Interviewer: What surface does this antibody Fv cover on its target, a metal-dependent transcriptional regulator from Thermoprotei?

The target sequence is: MVSKREEEYLEAIHILLMEKNVVRVKDLARILKVRAPTVVEFLEKLSRKGLVKYEKRELITLTDRGREIAEEIYRRHILLRDFLSEVLGVPFDQAEEDACNMEHSISDETLKRLEKLFEYIKRNPSLLKEIRCFIKSVKA

The starting Fv is: VH: QVQLVQSGAEVKKPGASVKVSCKASGYTFIYYNTVWVRQAPGQGLEWMGDLYPYTGDTFYSENFKGRVTMTRDTSTSTVYMELSSLRSEDTAVYYCARAHGVLATFTHWGQGTLVTVSS VL: DIQMTQSPSSLSASVGDRVTITCQASQDVEDGLSWYQQKPGKAPKLLIYYADFLMDGVPSRFSGSGSGQDYTLTISSLQPEDFATYYCLQTYSLPYTFGQGTKLEIK

In silico complex, binder last:
């Protein structure tokens, strides 16, 4: 089982690996806003779960399984954030917070259907406006 | 609170390059595109390009393609815009902005960086 | 490229006036249009996105309308702080393009 905090580490490692050839403990400490010993503790946990390869000489990589998890977390976040803000009209900062809270609790099946609905709505601007108008009008 | 803080004003000669930084705080850097917009003195706004920090992918306006390079450093939540082969027409205030969602809404802007190109 | 044409390029108005600024796209932008306010020496500020969605914290005297190629920003009762330059932006397709701007001055 991978915790929310462990998923945040996987996502950070994945992003840094796409940006740089080498990911260091200090880079993760900076982006995650924690101290280096905490980073090492999580890297050791993730390594034991087969999600990270962590070498004592500070070479940090993701396994294929770790990368798959990281990519899915990112996809879930963006989809939820954009649906909340664009379709439901949730204020941008609140949509970010709610997406973070929802992405660990929602099933793949529900997200897939939500994605299809979002694509349909985006292709139909008049429908989007009707939905937003209705939501706004619930306060007479 | 969301902030975009840009590097300070620069004075350059024609033919030189300038690199402007844009440091993001108060939000998760990788979840939002960063755009660059410039404004020459007394003129309107001109979109220069955008950068997708998750992949590093960029799209540049044809007006600047070949002279502009946008990069990022995720560990410091910073985007860079470098403009080369400067001309006097490049004298402008350069803004970074955070783009939100599919509609690319520019929700938050940096304070601007004046670049002056003079001989 | 989609060209955005704002009108008028400038106007003078008094506090309390109703003001209308228009933005015409060279092709249908399917409500991928936003409005920005800029005061001298300051960065632009987002007012309205997706043609008519009001940004949080923006006063309700601002409203957007329109569809297709024709969009309008309305200020129902001008306040002293509303004197600024206003820009539309289309983000329907790359390259993103701004209108030329509309300078709103005190009469």
């Amino acid at each position: 089982m991978v915790s929310k905090r462990e998923e945040e580490y996987l996502e950070a490692i994945h992003i840094l690996l796409m940006e740089k050839n080498v990911v260091r403990v200090k880079d993760l400490a900076r982006i995650l806003k924690v101290r280096a010993p905490t980073v090492v503790e999580f890297l050791e946990k993730l390594s034991r779960k087969g999600l990270v390869k962590y070498e004592k000489r500070e070479l940090i990589t993701l396994t294929d399984r770790g990368r798959e998890i990281a990519e899915e977390i990112y996809r879930r976040h963006i989809l939820l954030r954009d649906f909340l803000s664009e379709v439901l009209g949730v204020p941008f900062d609140q949509a970010e917070e709610d997406a973070c809270n929802m992405e660990h609790s929602i099933s793949d099946e529900t997200l897939k259907r939500l994605e299809k609905l979002f694509e349909y709505i985006k292709r139909n601007p008049s429908l989007l406006k009707e939905i937003r108008c209705f939501i706004k009008s619930v306060k007479a | 609170q969301v902030q975009l803080v840009q590097s300070g004003a620069e004075v350059k000669k024609p033919g030189a390059s300038v690199k402007v930084s844009c440091k993001a705080s108060g939000y998760t850097f990788i979840y939002y595109n960063t755009v660059w917009v410039r404004q020459a003195p007394g003129q309107g706004l001109e979109w220069m390009g955008d950068l997708y920090p998750y992949t590093g992918d960029t799209f540049y306006s044809e007006n600047f393609k070949g002279r502009v390079t946008m990069t990022r450093d995720t560990s410091t939540s910073t985007v860079y815009m470098e403009l080369s082969s400067l001309r006097s027409e490049d004298t402008a205030v350069y803004y970074c902005a955070r783009a939100h969602g599919v509609l690319a809404t520019f929700t938050h802007w940096g304070q601007g960086t004046l670049v002056t190109v003079s001989s | 490229d989609i060209q955005m044409t704002q009108s008028p390029s400038s106007l003078s108005a008094s506090v309390g006036d109703r003001v209308t600024i228009t933005c015409q796209a060279s092709q249908d932008v399917e409500d991928g249009l936003s409005w920005y306010q800029q005061k001298p020496g300051k960065a632009p500020k987002l007012l309205i996105y997706y043609a008519d969605f009001l940004m949080d914290g923006v006063p309700s005297r601002f409203s957007g309308s329109g569809s297709g190629q024709d969009y309008t920003l309305t200020i129902s009762s001008l306040q002293p702080e509303d004197f600024a330059t206003y820009y539309c932006l289309q983000t329907y397709s790359l390259p993103y393009t701004f209108g030329q701007g509309t300078k709103l001055e005190i009469k």

Designer: A largely helical surface, mixing charged and hydrophobic side chains. HC and LC mark the binder's heavy and light chains, unprefixed residues are the target's, and numbering is sequential along each chain. CDR-H1 and CDR-H2 lie around E11, Y74, R81 and E96. CDR-H3 reaches S85, E86 and F92, while the LC meets F92 and the helix bearing K129. All structures and outcomes here are computed, with each change judged from a predicted interface rather than measured.

Interviewer: With the starting design as the reference, what do HC T107S in CDR-H3 and LC D56R in CDR-L2 do?

Designer: Predicted affinity is essentially unchanged, so the reference stays. Serine at HC 107 rests against F92 as threonine does, suggesting the methyl group matters little. The LC arginine gives up the aspartate's contact with P91. Elsewhere, some packing is gained and the salt bridge from LC D52 to K129 is lost.

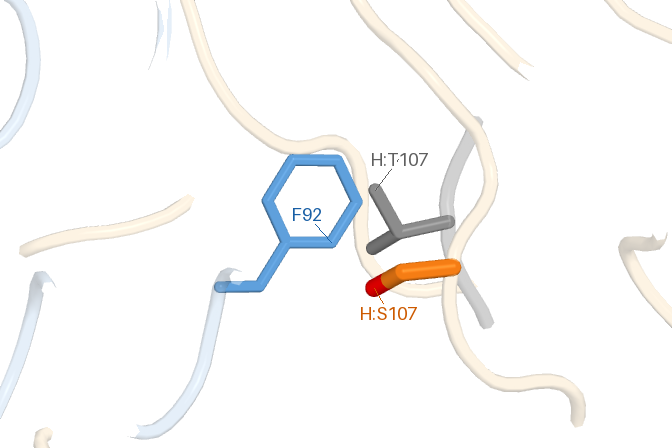
HC T107S beside target F92, with the old side chain gray, the new one orange and target residues blue. Only one of the repeated predictions is pictured each time, with dashes for its possible hydrogen bonds; the discussion ignores those that don't recur across predictions.

Interviewer: What about HC V102D with LC F53D, in the same loops?

Designer: The predicted effect is neutral, and neither is kept. HC D102 turns valine's packing against K122 into a salt bridge, but sits near the acidic D82 and E86, so attraction and repulsion may cancel. LC 53 trades packing against R132 for a salt bridge to K136.

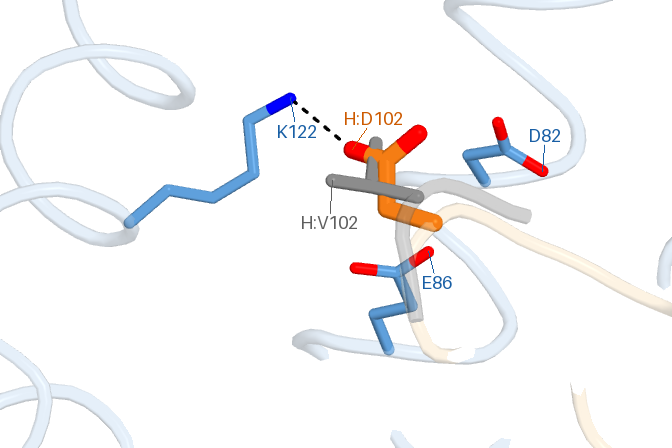
HC V102D with target D82, E86 and K122.

Interviewer: And HC Y54R in CDR-H2 with HC L103I in CDR-H3?

Designer: That pair is predicted to impair binding. In the reference, HC Y54 hydrogen-bonds to H14 and nestles against I15, M18 and Y74, whereas HC L103 only grazes E86. Arginine may suit that largely hydrophobic patch poorly, but the variant cannot be placed reliably, so its contacts are unknown.

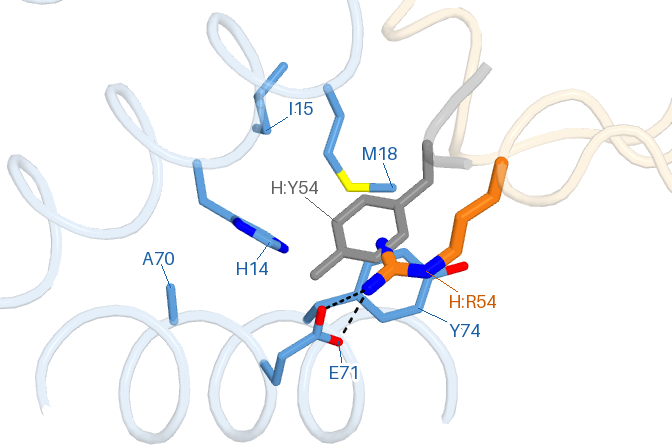
HC Y54R among target H14, I15, M18 and Y74.

Interviewer: How do LC Y50D and LC F53L, both in CDR-L2, fare?

Designer: The modelled interface deteriorates. The original rings lie against L128 and R132, respectively, and smaller side chains may cover that helix less well. With no dependable binding geometry for the variant, that remains an inference.

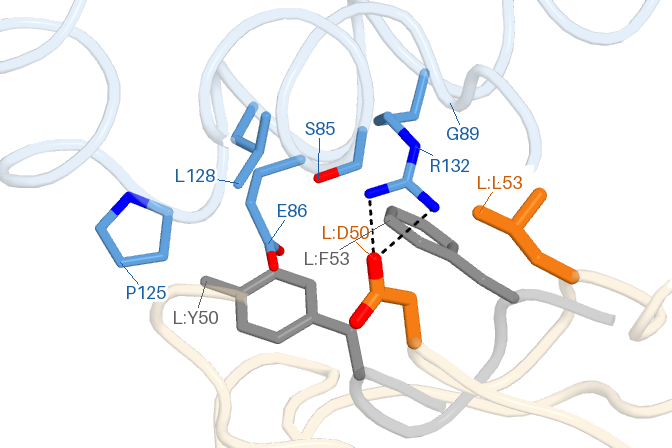
LC Y50D and LC F53L with target residues including E86, P125, L128 and R132.

Interviewer: What follows from HC G101L in CDR-H3 plus LC D56E?

Designer: Predicted affinity decreases. HC G101 skims R81, D82 and E86, and LC D56 touches P91. Leucine could crowd that polar surface or restrict the loop's backbone, though the variant's placement is too uncertain to tell.

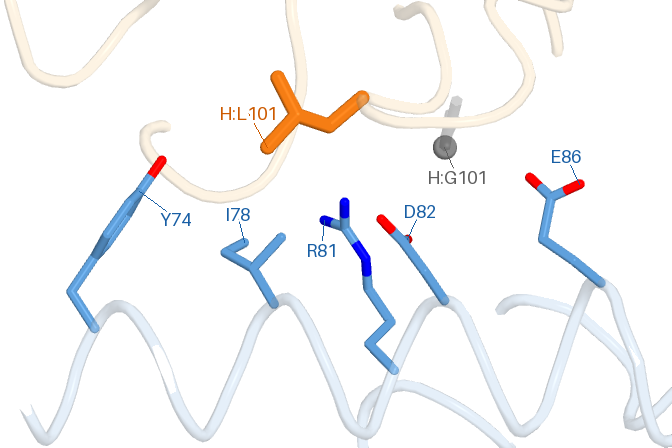
HC G101L laid onto the reference pose, near target I78, R81, D82 and E86.

Interviewer: Suppose HC Y54L is paired with LC D31I in CDR-L1?

Designer: This is predicted to diminish binding. Leucine cannot make the tyrosine's hydrogen bond to H14, and isoleucine cannot make the aspartate's salt bridge to K129. Either loss could matter, and no trustworthy structure shows what takes their place.

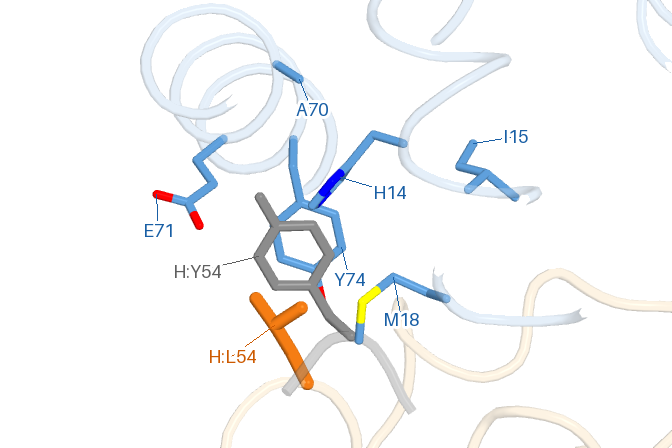
HC Y54L with target H14, I15, M18 and Y74.

Interviewer: What about HC Y32R in CDR-H1 with LC D56L?

Designer: The predicted effect is negative. HC Y32 lies against R81 and hydrogen-bonds to E96. Arginine might pair with E96, but would also bring positive charge beside R81. The new contacts are unresolved, and the LC replacement near P91 may contribute.

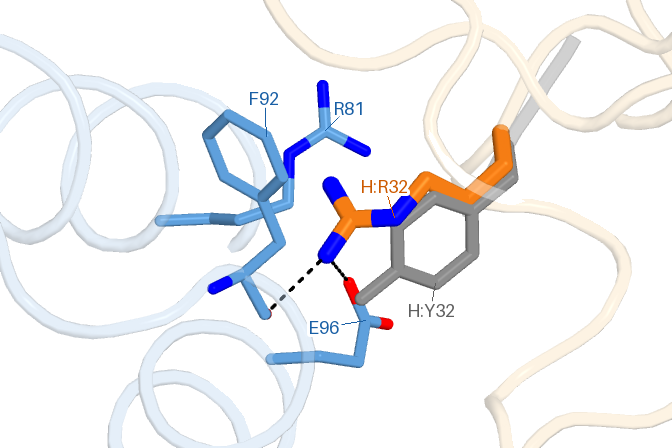
HC Y32R beside target R81, F92 and E96.

Interviewer: And HC Y31Q, also in CDR-H1, with HC Y54L?

Designer: The pair is predicted to impair binding, leaving the starting design as the reference. HC Y31 hydrogen-bonds to E11 and fits against Y74, H77 and I78, a space glutamine may fill less well, although the variant has no reliable pose. Each variant lacking HC Y54 has fared worse, which suggests that ring is useful without isolating it.

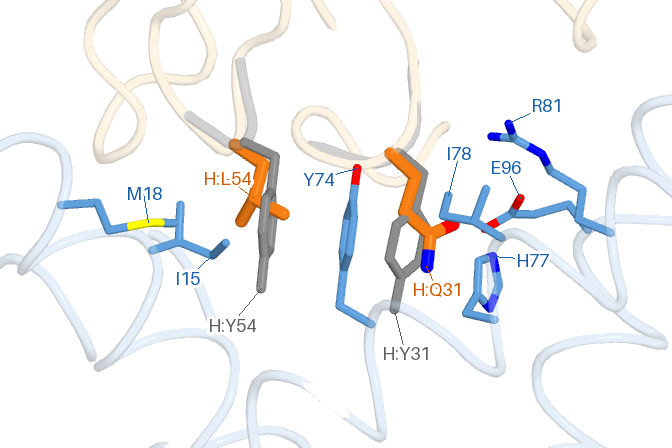
HC Y31Q and HC Y54L laid onto the reference pose, with target I15, M18, Y74, H77 and I78.

Interviewer: What happens with HC V102T and LC D31F?

Designer: Predicted affinity increases greatly, and this variant becomes the reference. Threonine is shaped like valine and keeps its contact with K122 and its backbone hydrogen bond to E86, while its hydroxyl adds a bond to E86. Unlike aspartate, it brings no negative charge to that acidic spot. The neighbouring HC L103 also gains a backbone hydrogen bond to E86.

LC F31 gives up the salt bridge to K129 but lays its ring against P125 and K129. Proline and the stem of lysine both offer nonpolar surface, so either replacement could explain the gain.

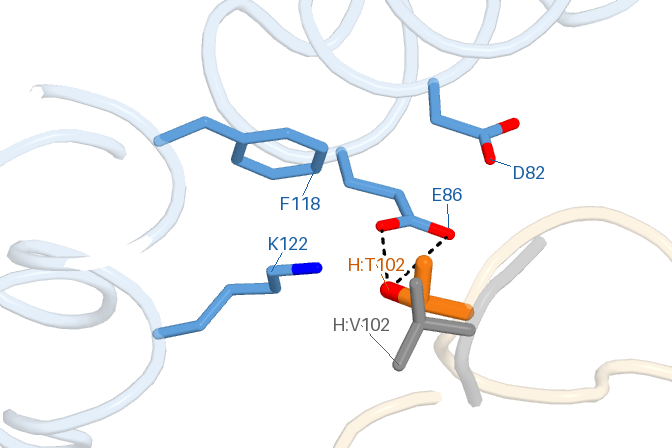
HC V102T with target D82, E86, F118 and K122.

Interviewer: From there, what do HC Y31R and HC T34I do in CDR-H1?

Designer: They are predicted to boost binding, and both enter the reference. Arginine retains the tyrosine's packing against H77 and I78 and its backbone bond to R81. It also forms salt bridges with E11 and E96 and a hydrogen bond to H77, so a long, positively tipped side chain seems well matched. HC 34 has no persistent target contact before or after, but an indirect contribution is possible.

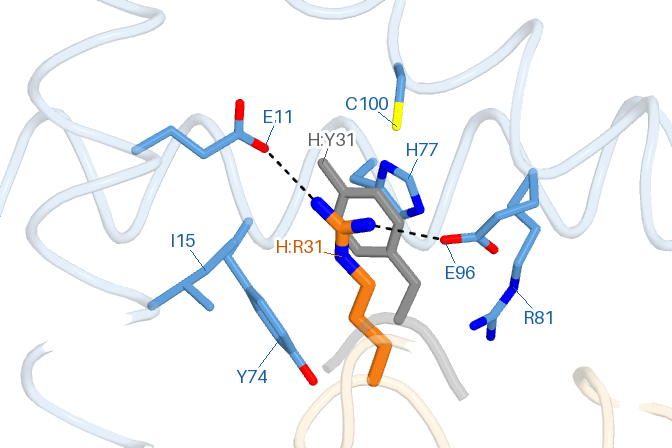
HC Y31R among target E11, Y74, H77, R81 and E96.

Interviewer: How about HC L103G with LC A51L in CDR-L2?

Designer: The modelled interface deteriorates sharply. HC L103 lies against E86 and bonds to it through the backbone, whereas glycine hardly reaches it, perhaps because the loop loosens. LC 51 loses its faint touch on K129, and the adjacent LC Y50 lets go of L128 and K129, as though the added bulk disturbs that loop.

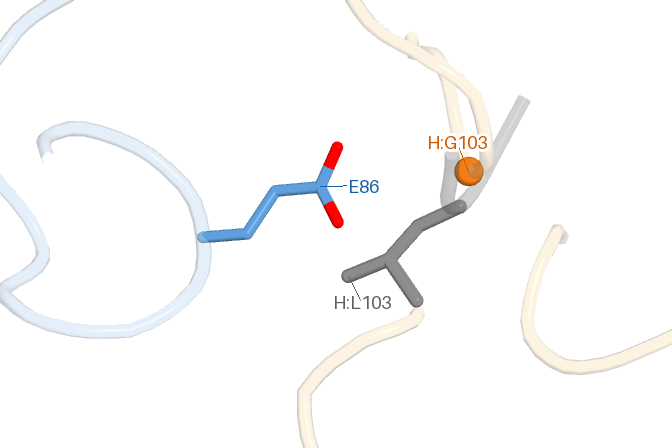
HC L103G beside target E86.

Interviewer: What of HC Y52N in CDR-H2 and HC A99V in CDR-H3?

Designer: The predicted effect is positive, making this the reference. The contacts do not readily explain why: asparagine loses the tyrosine's hydrogen bond and packing with Y74, and neither residue at HC 99 steadily engages the target. HC T102 gains packing against D82 and LC D52 against K129, so the loops may settle differently.

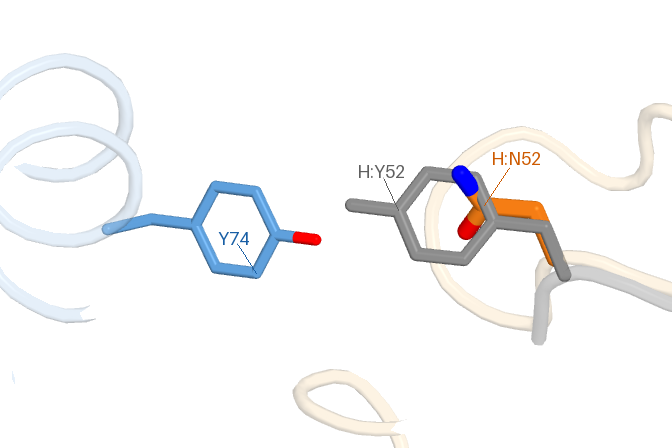
HC Y52N with target Y74.

Interviewer: And LC A51L alongside LC D52K?

Designer: Predicted affinity decreases steeply. LC D52 forms a salt bridge with K129, while lysine merely brushes K129 and C133, consistent with like charges repelling. HC L103 also loses its hold on E86. LC A51L appears in another large setback here, so the charge reversal cannot take all the blame.

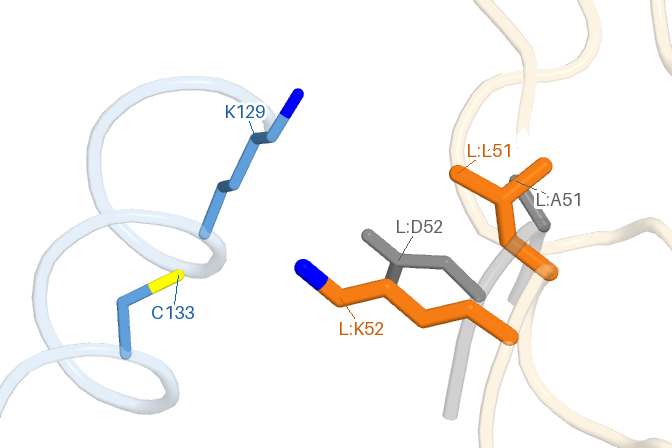
LC D52K and LC A51L near target K129 and C133.

Interviewer: What do HC R31N and the framework replacement LC Y49D do?

Designer: They are predicted to diminish binding severely. Asparagine is short and neutral, so cannot reproduce the salt bridges to E11 and E96. Aspartate puts a charge where LC Y49 meets the hydrophobic F92. Both look costly, but no credible pose emerges to confirm either.

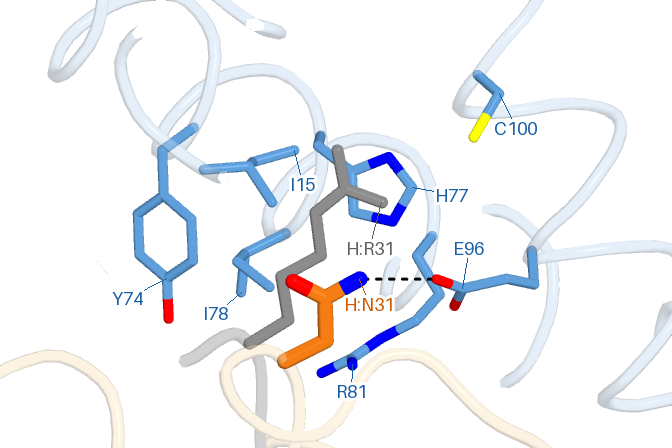
HC R31N with target Y74, H77, I78, R81 and E96.

Interviewer: What if HC R31Y and LC F31D restore those starting residues?

Designer: The predicted effect is strongly negative, and the binder shifts on the target. Tyrosine hydrogen-bonds to E11 but lacks the arginine's salt bridges. LC D31 forms salt bridges with K129 and R132, yet loses the ring's packing against P125 and S126. The new charge pairs apparently do not offset the combined losses.

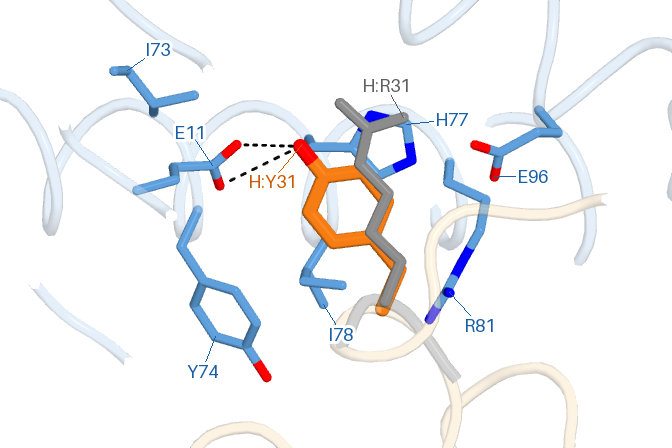
HC R31Y, with the reference binder laid onto the new pose, near target E11, Y74, H77 and E96.

Interviewer: And LC E30R in CDR-L1 with LC Y49L?

Designer: The modelled interface deteriorates, so the reference stands. LC 30 still touches P125 and LC 49 still touches F92, so their own contacts explain little. LC Y50, however, exchanges contacts with L128 and K129 for E86 and R132, and HC R31 loses Y74, suggesting an indirect cost.

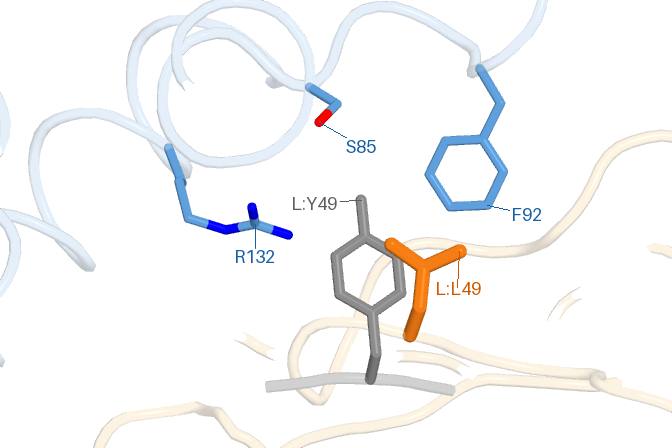
LC Y49L with target S85, F92 and R132.

Interviewer: Which design comes out best overall?

Designer: The one carrying HC Y31R, HC T34I, HC Y52N, HC A99V, HC V102T and LC D31F. It is predicted to improve binding greatly over the start, and its interface is modelled with confidence.

Its sequence is: VH: QVQLVQSGAEVKKPGASVKVSCKASGYTFIRYNIVWVRQAPGQGLEWMGDLNPYTGDTFYSENFKGRVTMTRDTSTSTVYMELSSLRSEDTAVYYCARVHGTLATFTHWGQGTLVTVSS VL: DIQMTQSPSSLSASVGDRVTITCQASQDVEFGLSWYQQKPGKAPKLLIYYADFLMDGVPSRFSGSGSGQDYTLTISSLQPEDFATYYCLQTYSLPYTFGQGTKLEIK

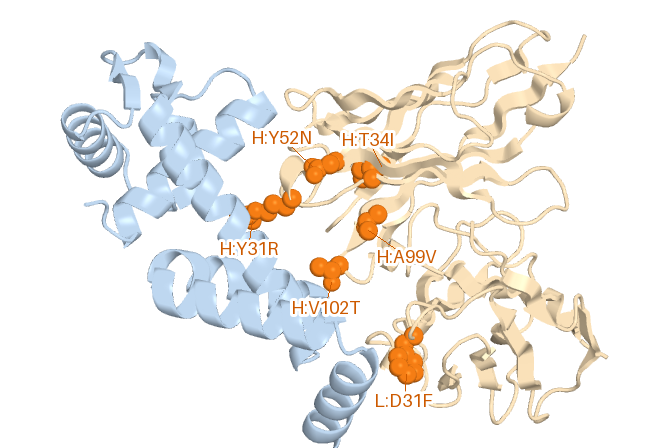
The whole final complex, with the target pale blue, the binder pale orange and side chains that differ from the start as orange spheres.

Interviewer: So what does this target want from a binder?

Designer: The predictions favor arginine at HC 31, spanning E11 and E96, and a small, neutral hydrogen-bond donor at HC 102 beside E86, supported by HC L103. Along the helix from P125 to R132, they favor aromatic rings at LC 31, LC 50 and LC 53, with aspartate at LC 52 facing K129. They also favor keeping tyrosines at HC 32 by R81 and E96, at HC 54 by H14 and Y74, and at LC 49 by F92. HC I34, HC N52 and HC V99 belong to the best design without any clear contact role.

They disfavor exchanging those rings for charged or smaller side chains, adding bulk at HC 101 or LC 51, putting glycine at HC 103, and making LC 52 positive. Because the replacements come in pairs, the evidence supports the combinations more firmly than any single residue.